Designing a minibinder against the ATP synthase epsilon chain

The target is the ATP synthase epsilon chain: MSTVHTDIVTPAGKVYEGDVHMVCVRSKDGELGILPNHLPIVAPLEIALVRLKHEDEKIVDYVAVHGGFIQVSRKSITILSEAAELKADIDVARAEKAKAEAEEQLNTLHETSEGYEEAHLKLKRSELRLSTAAIDDSIPEA

The starting minibinder is: GLDPKNATPAEADAFIDDFIENDGQNDEAILRMGEFIRRIVDAGNFKIAVRIFLKLIAHIESR

Structure prediction before any mutation:
Amino acid sequence: MSTVHTDIVTPAGKVYEGDVHMVCVRSKDGELGILPNHLPIVAPLEIALVRLKHEDEKIVDYVAVHGGFIQVSRKSITILSEAAELKADIDVARAEKAKAEAEEQLNTLHETSEGYEEAHLKLKRSELRLSTAAIDDSIPEA
Amino acid sequence: GLDPKNATPAEADAFIDDFIENDGQNDEAILRMGEFIRRIVDAGNFKIAVRIFLKLIAHIESR
């Protein structure tokens, strides 16, 4: 049995805690799969989906992580982020509204305008929330 | 050093700024700072843990 204790933490508290077989994260250079006893690393994370695969690899937890950093040690994995949401906790209606607002702002603002980057980040966060909420996480039969 | 349980934002800023100046180019020290941030998480001081990591990440990305 091979698992590693994994936490995802924001200033408001822990979003996820569990013993998992693999943590899949996305970096600028591609997707990383972190297994138990992985060499120690500290790395920044993009605004991206984190997948937490249980020992039964058919069971996966999905967390939208809005930037942050991953710390891997021999005993644990810690993801720290200003904002993160479990798939089940995402308010789809609110995320759709935020996406529409961001799209309108980007269509109205020139790319050199004050507020353009903020609107672009709002779009990225809302798109991640929507794509995460839309994941079909049906578990195959064993 | 820093009290993981009771650190204030000002104490955290001073702590991580001093770390960056004195040990910020030492990869092994950065790993140990990551483990120390975990101790802050375990103490329940999540706001301070996130504050320190934001500065640490900005430093790592600037190297």

All structures and binding outcomes here come from computation, and none has been checked by experiment.

1. What happens when the starting binder takes two swaps in its third helix, K47E+I57A? Predicted affinity is higher, and this design becomes the current lead. Lysine 47 only grazes the target's P11, whereas glutamate rests against it. Alanine 57 keeps isoleucine's contact with target P44 but gives up target F69, which the binder's L56 now meets. A smaller side chain may let the helix settle more comfortably on this nonpolar patch, but the swaps arrive together, so neither can take the credit alone.

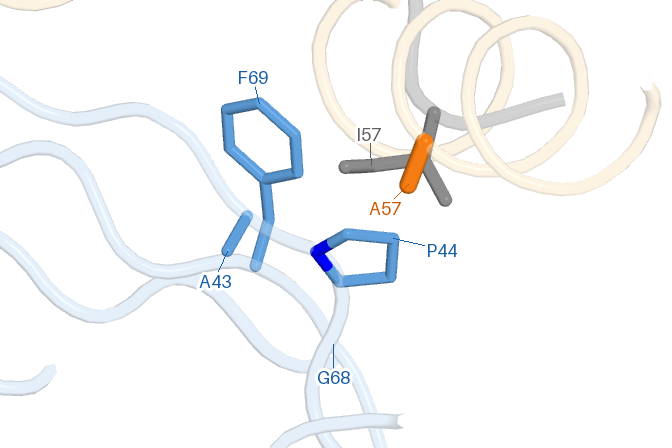
The I57A swap beside target A43, P44, G68 and F69, with the old side chain in gray, the new one in orange and the target's residues in blue. The close-ups each come from a single predicted structure, whose polar contacts are dashed; the discussion ignores those that don't recur across predictions.

2. How does the current lead respond to V50N, in the same helix? Its predicted affinity is far lower, and valine stays. The binder's V50 lies against the target's T10 and P11, while the asparagine variant cannot be placed reliably on the target, leaving no new contacts to read. Asparagine is close to valine in size, but its amide needs hydrogen-bond partners, so the likely cost is that of enclosing a polar group where a nonpolar one fits.

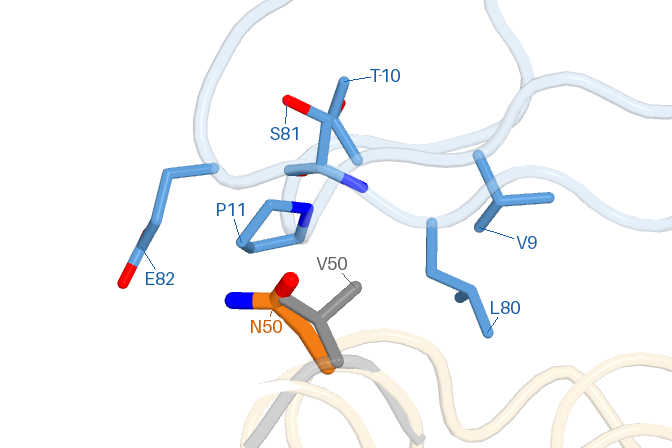
V50N, with the variant overlaid on the earlier design's pose, near target V9, T10, P11 and L80.

3. What if an aromatic ring on the binder gives way to an acid, as in F53D? The result is lower predicted affinity, so the swap is dropped. Both phenylalanine and aspartate touch the target's F69 and L80, although elsewhere the binder's R38 stops leaning on target T78. Since position 53 keeps its partners, chemistry is the probable explanation: a carboxylate beside these hydrophobic side chains gives up water and gets little in return.

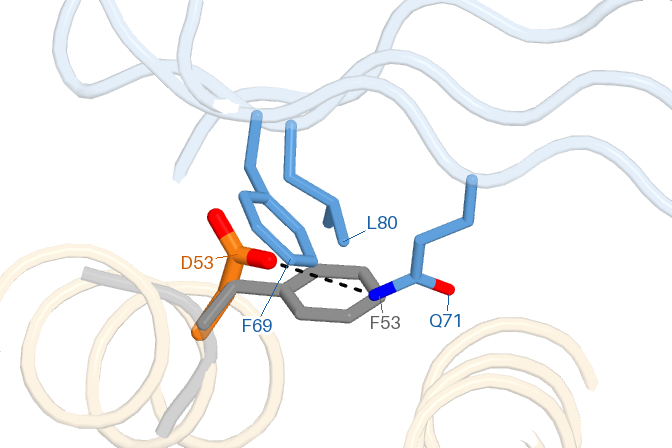
F53D shown with target F69, Q71 and L80.

4. Does adding a hydroxyl to the binder, through F46Y, make a difference? Yes, predicted affinity is higher, and Y46 joins the current lead. Like phenylalanine, tyrosine lies across the target's V9, P11 and G13, though it loses contact with target K14. Further along the third helix, the binder's V50 now reaches target E82. No hydrogen bond appears for the hydroxyl, so a small shift in seating is plausible, but the contacts do not clearly explain the gain.

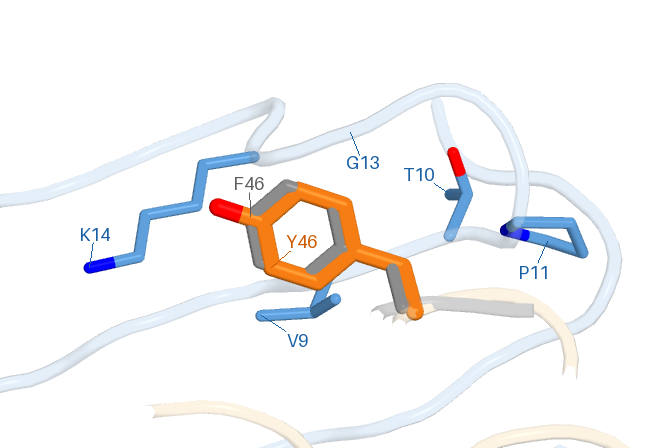
F46Y beside target V9, P11, G13 and K14.

5. And what of Y46W, at the same position? With tryptophan, predicted affinity is much lower, and the current lead keeps its tyrosine. The new ring still meets the target's V9 and G13, but it trades P11 for K14. Phenylalanine and tyrosine both reach that proline, which suggests that the bulkier double ring cannot sit against this turn of the target in the same way.

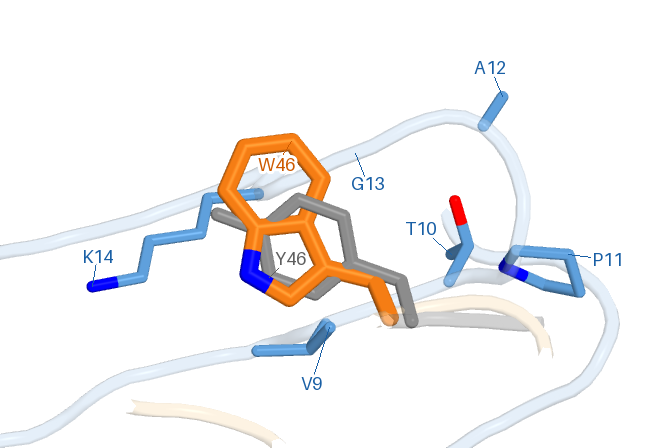
Y46W alongside the target stretch from V9 to K14.

6. Back at binder position 53, what does F53A do? It gives far higher predicted affinity and is carried forward. Phenylalanine touches the target's G68, F69, L80 and S81, and alanine retains only F69 and L80. Around it the interface rearranges: the binder's I37 gains target F69 and L80, its V50 exchanges target E82 for V9, and its I30 leaves target V42. The ring may have been propping the surfaces apart, while a methyl group lets the second helix share the hydrophobic patch. Aspartate is also smaller than phenylalanine, but it brings a charge that alanine avoids.

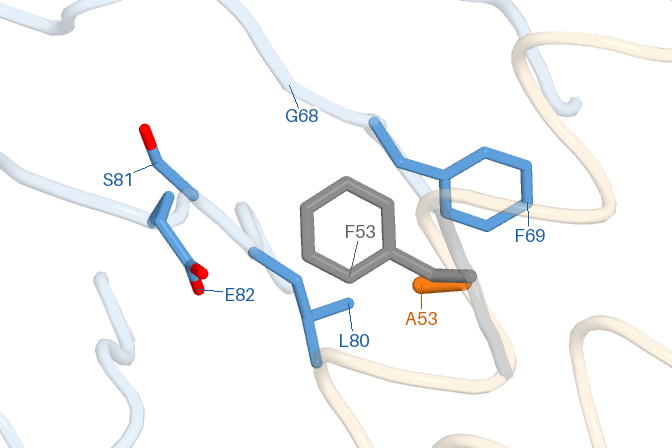
F53A with target G68, F69, L80, S81 and E82.

7. What follows from putting a charge on the third helix with L54E? Predicted affinity is about the same, and the current lead stands. The binder's leucine touches target G68 and E82, whereas glutamate keeps only E82, bringing like charges close together. Meanwhile the binder's E61 moves away from target E46 and forms a salt bridge with target K28. An unfavorable pairing in one place may be offset by a favorable one in another.

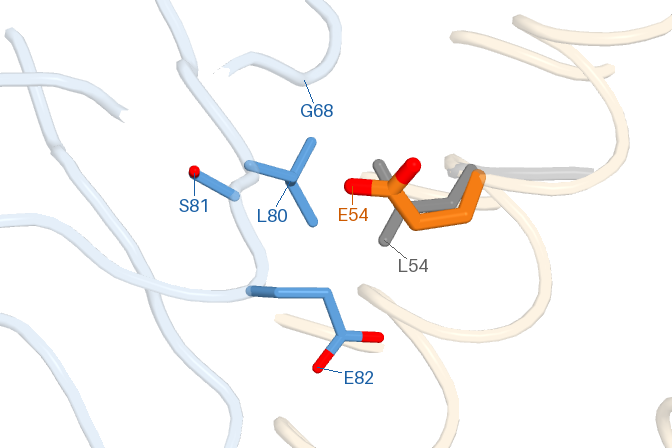
L54E near target G68, L80, S81 and E82.

8. Where does Y46N leave the binder? It leaves predicted affinity roughly level, so tyrosine remains. In the current lead, Y46 covers the target's V9, P11, G13 and K14, and asparagine holds on to just V9 and P11. A ring therefore seems dispensable in this design. Phenylalanine, tyrosine and asparagine all reach P11 where tryptophan does not, although tryptophan is tested only in a binder that still has F53.

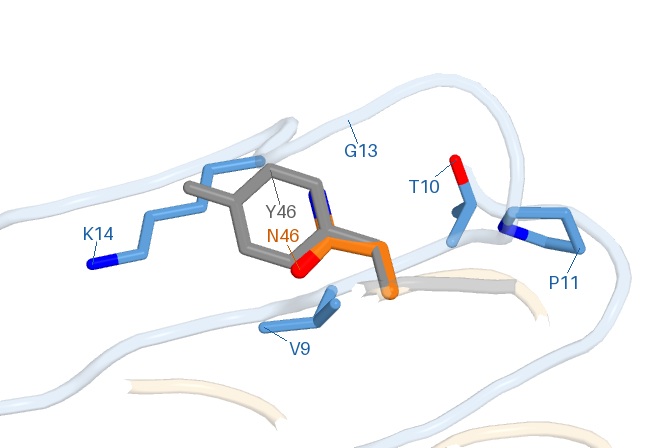
Y46N next to target V9, P11, G13 and K14.

9. Turning to the binder's second helix, how does V41T fare? There is no real change in predicted affinity, and the swap is not kept. Valine only skims the target's V9, K14, T78 and L80, while the similarly shaped threonine makes firmer contact with V9. The binder's E61 also reaches target K28, and its R38 draws away from the like charge of target K14. These adjustments apparently add up to little.

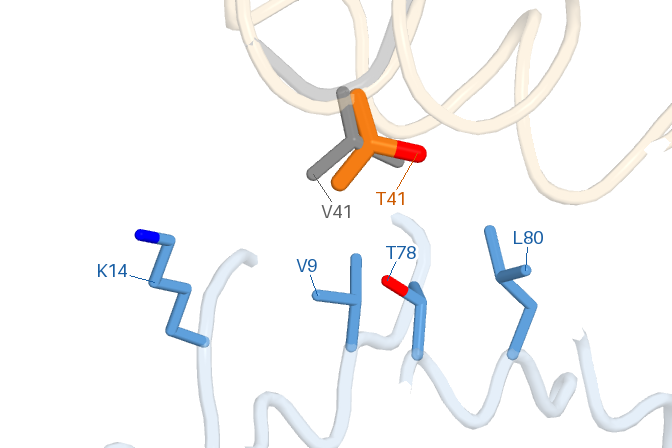
V41T among target V9, K14, T78 and L80.

10. What comes of A57S+E61L, toward the binder's C-terminus? Predicted affinity holds about steady, and neither swap is adopted. Serine keeps alanine's contacts with target P44 and F69 and adds a hydrogen bond to the backbone of target G68. Leucine 61 stays on P44, adds target K28 and removes the negative charge near target E46. The new hydrogen bond may simply repay the cost of taking a hydroxyl out of water, though the pair could also hide opposing effects.

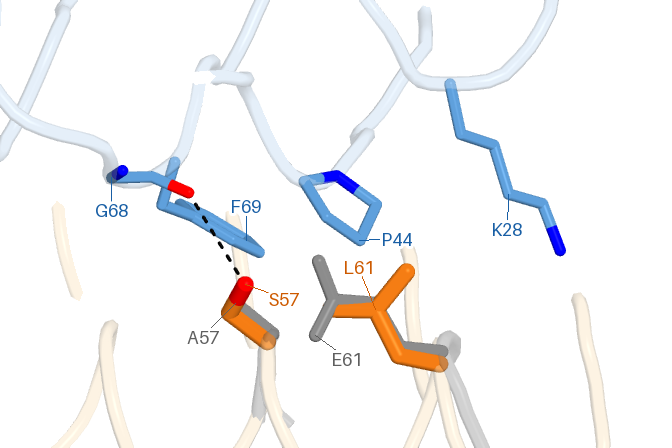
A57S+E61L with target K28, P44, G68 and F69.

11. Does L31N, in the second helix, change the picture? Hardly, since predicted affinity stays close to that of the current lead, which keeps L31. That leucine rests on the target's P40, I41 and V42, and asparagine merely brushes them, while the binder's V50 picks up target E82. Compare round 2, where asparagine also replaces a nonpolar residue: this patch seems to contribute much less than the one under position 50.

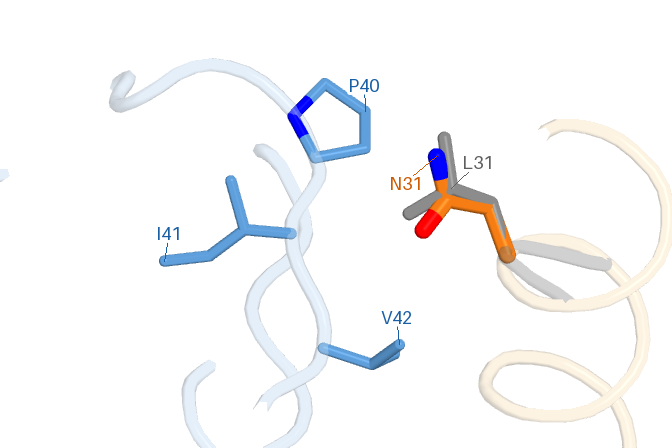
L31N beside target P40, I41 and V42.

12. What happens when E47G removes a binder side chain altogether? Predicted affinity is essentially unchanged, and glutamate stays. Either residue makes only glancing contact with the target's P11, and the binder's V50 again gains target E82. Glycine often destabilizes a helix, but no net cost shows here. Glutamate appears to do little for the current lead, which hints that I57A matters more in round 1 without proving it.

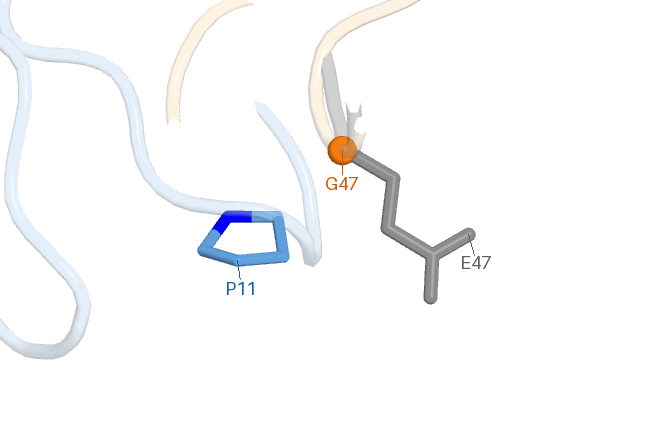
E47G shown with target P11.

13. How much does R38S, in the binder's second helix, matter? Very little, with predicted affinity about where it was, so the current lead is retained. Arginine forms a salt bridge with target D7, and it both touches and hydrogen-bonds to target T78, but it also sits near the positive charge of target K14. Serine only grazes target Q71, S76 and T78. Elsewhere the binder's V41 settles on target V9, and its D42 comes near the like charge of D7. Arginine's polar contacts may be worth little once repulsion and competition from water are included.

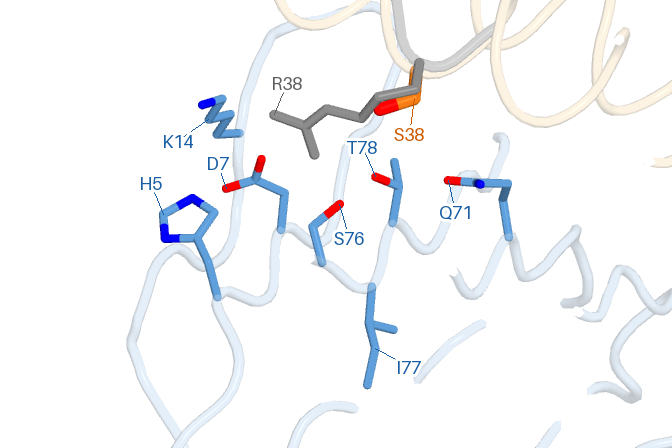
R38S near target D7, K14, Q71, S76 and T78.

14. Is the answer any different for a branched, nonpolar residue, R38V? No, predicted affinity is again similar, and arginine remains. Valine lies against the target's Q71 and T78, without the salt bridge to D7, the hydrogen bond to T78 or the like charge near K14. Charged, small polar and nonpolar side chains all do about equally well, so this binder position looks permissive.

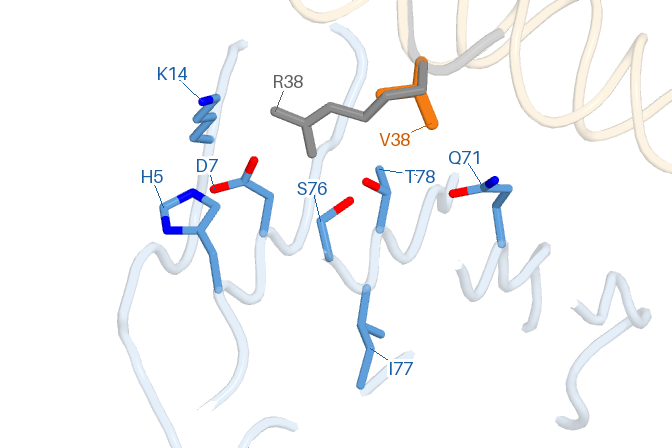
R38V with target D7, K14, Q71 and T78.

15. What about E35Y+L54K, with a swap in each of the binder's second and third helices? The pair leaves predicted affinity much the same and is set aside. Position 35 scarcely reaches target Q71 as either glutamate or tyrosine. Lysine 54 loses leucine's contact with target G68 but forms a salt bridge with target E82, which the binder's V50 now touches as well. Taken with round 7, this suggests that the charge facing E82 has little influence, though lysine is not tested alone.

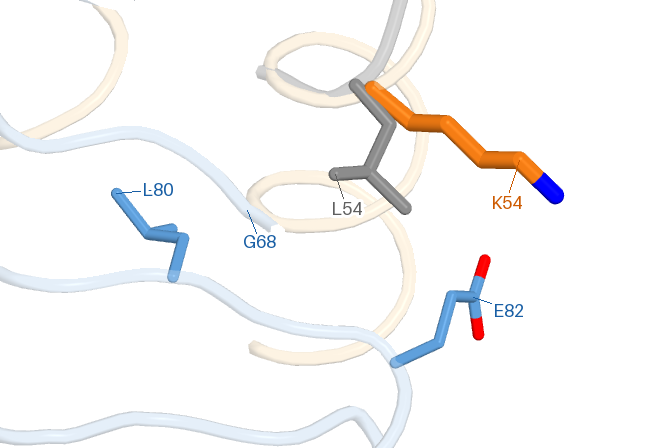
L54K beside target G68, L80 and E82.

16. How do two conservative swaps, R38K+Y46F, work out together? Predicted affinity shows no clear shift, and the current lead keeps R38 and Y46. Lysine loses arginine's bonds to target D7 and T78, along with its closeness to K14, and only skims target Q71, S76 and T78. Phenylalanine covers target V9, P11, G13 and K14 just as tyrosine does. The hydroxyl's advantage from round 4 is not evident, perhaps because F53A has altered the fit or because the accompanying swap masks it.

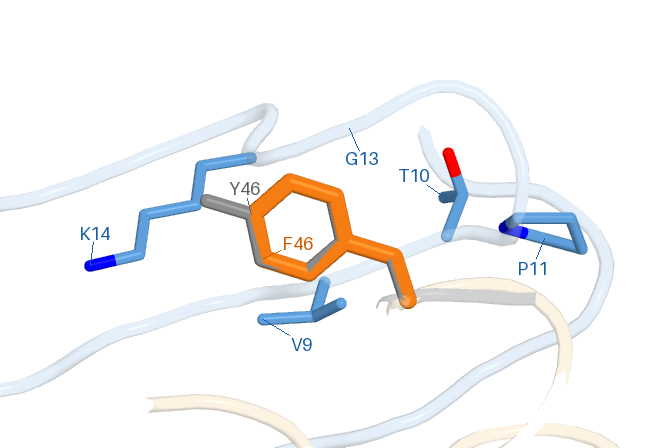
Y46F against target V9, P11, G13 and K14.

17. What does shortening a binder side chain with L31V bring? It brings about the same predicted affinity, so leucine is kept. Valine still meets the target's P40 but no longer reaches I41 and V42. This agrees with round 11: whether the replacement is polar or nonpolar, much of the contact with this stretch can go at no evident cost.

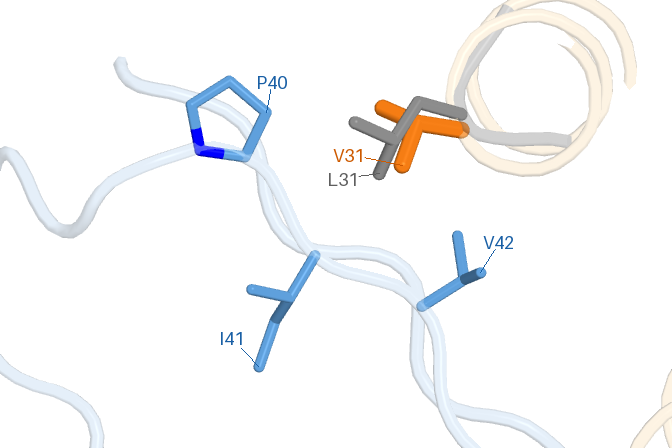
L31V alongside target P40, I41 and V42.

18. And if the binder loses a carbon at another site, through I37V? Predicted affinity barely moves, and isoleucine stays. I37 spans the target's F69 and L80, while valine reaches L80 alone. In the current lead the binder's A53, L56 and A57 also touch F69, which may be why the second helix can let go of it.

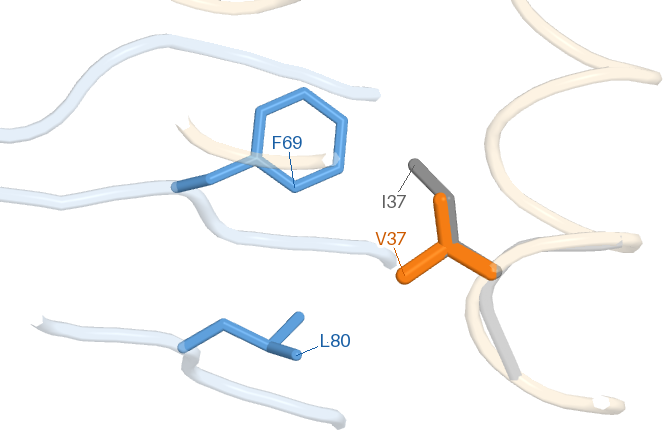
I37V with target F69 and L80.

19. What is the effect of E47Y+L56I, both in the binder's third helix? Predicted affinity is comparable to that of the current lead, and neither swap is taken up. Tyrosine 47 rests on target P11, which glutamate only brushes, and isoleucine 56 preserves leucine's contact with target F69. However, the binder's Y46 loses P11, and its R38 no longer leans on target T78. One tyrosine may simply be taking over the proline from the other, with no net benefit.

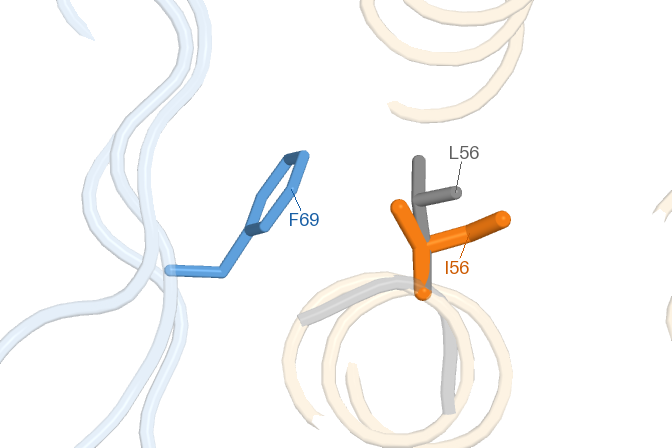
L56I next to target F69.

The best design overall is the one from round 6, which carries F46Y+K47E+F53A+I57A. Its predicted affinity is far higher than that of the starting binder, and its interface is modelled with confidence.

Its sequence is: GLDPKNATPAEADAFIDDFIENDGQNDEAILRMGEFIRRIVDAGNYEIAVRIALKLAAHIESR

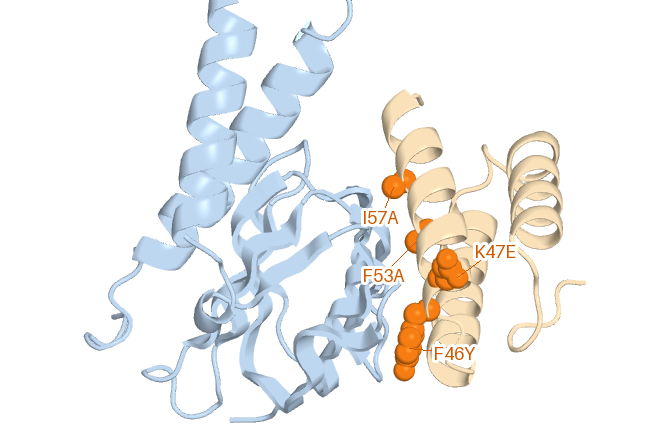
The whole final complex, with the target in pale blue, the binder in pale orange and the side chains of F46Y+K47E+F53A+I57A as orange spheres.

So what does this target want from a binder? The predictions favor a close, nonpolar fit over two neighboring areas of the target, one around V9, T10 and P11 and the other around F69 and L80. Binder positions 50 and 53 appear to carry that fit. Valine is strongly favored over asparagine at 50, and alanine is favored at 53, where a large ring does less well and an acid less well still. The binder's I37, L56 and A57 complete the cover of target F69, with A57 and I60 extending to target P44. Valine serves at 37, while the evidence for isoleucine at 56 and a small residue at 57 comes only from paired swaps.

At binder position 46, the predictions favor a side chain that fits against target V9 and P11. Tyrosine is the best supported, although asparagine does about as well once A53 is present, as does phenylalanine alongside R38K. The choices to avoid are tryptophan at 46, asparagine at 50, and bulk or negative charge at 53.

Binder positions 31, 35, 38, 41, 47, 54 and 61 tolerate the replacements tried, and designs that add or remove salt bridges there have much the same predicted affinity. The predictions therefore favor attending first to side-chain size and hydrophobicity at the center of the interface, ahead of adding polar contacts around it.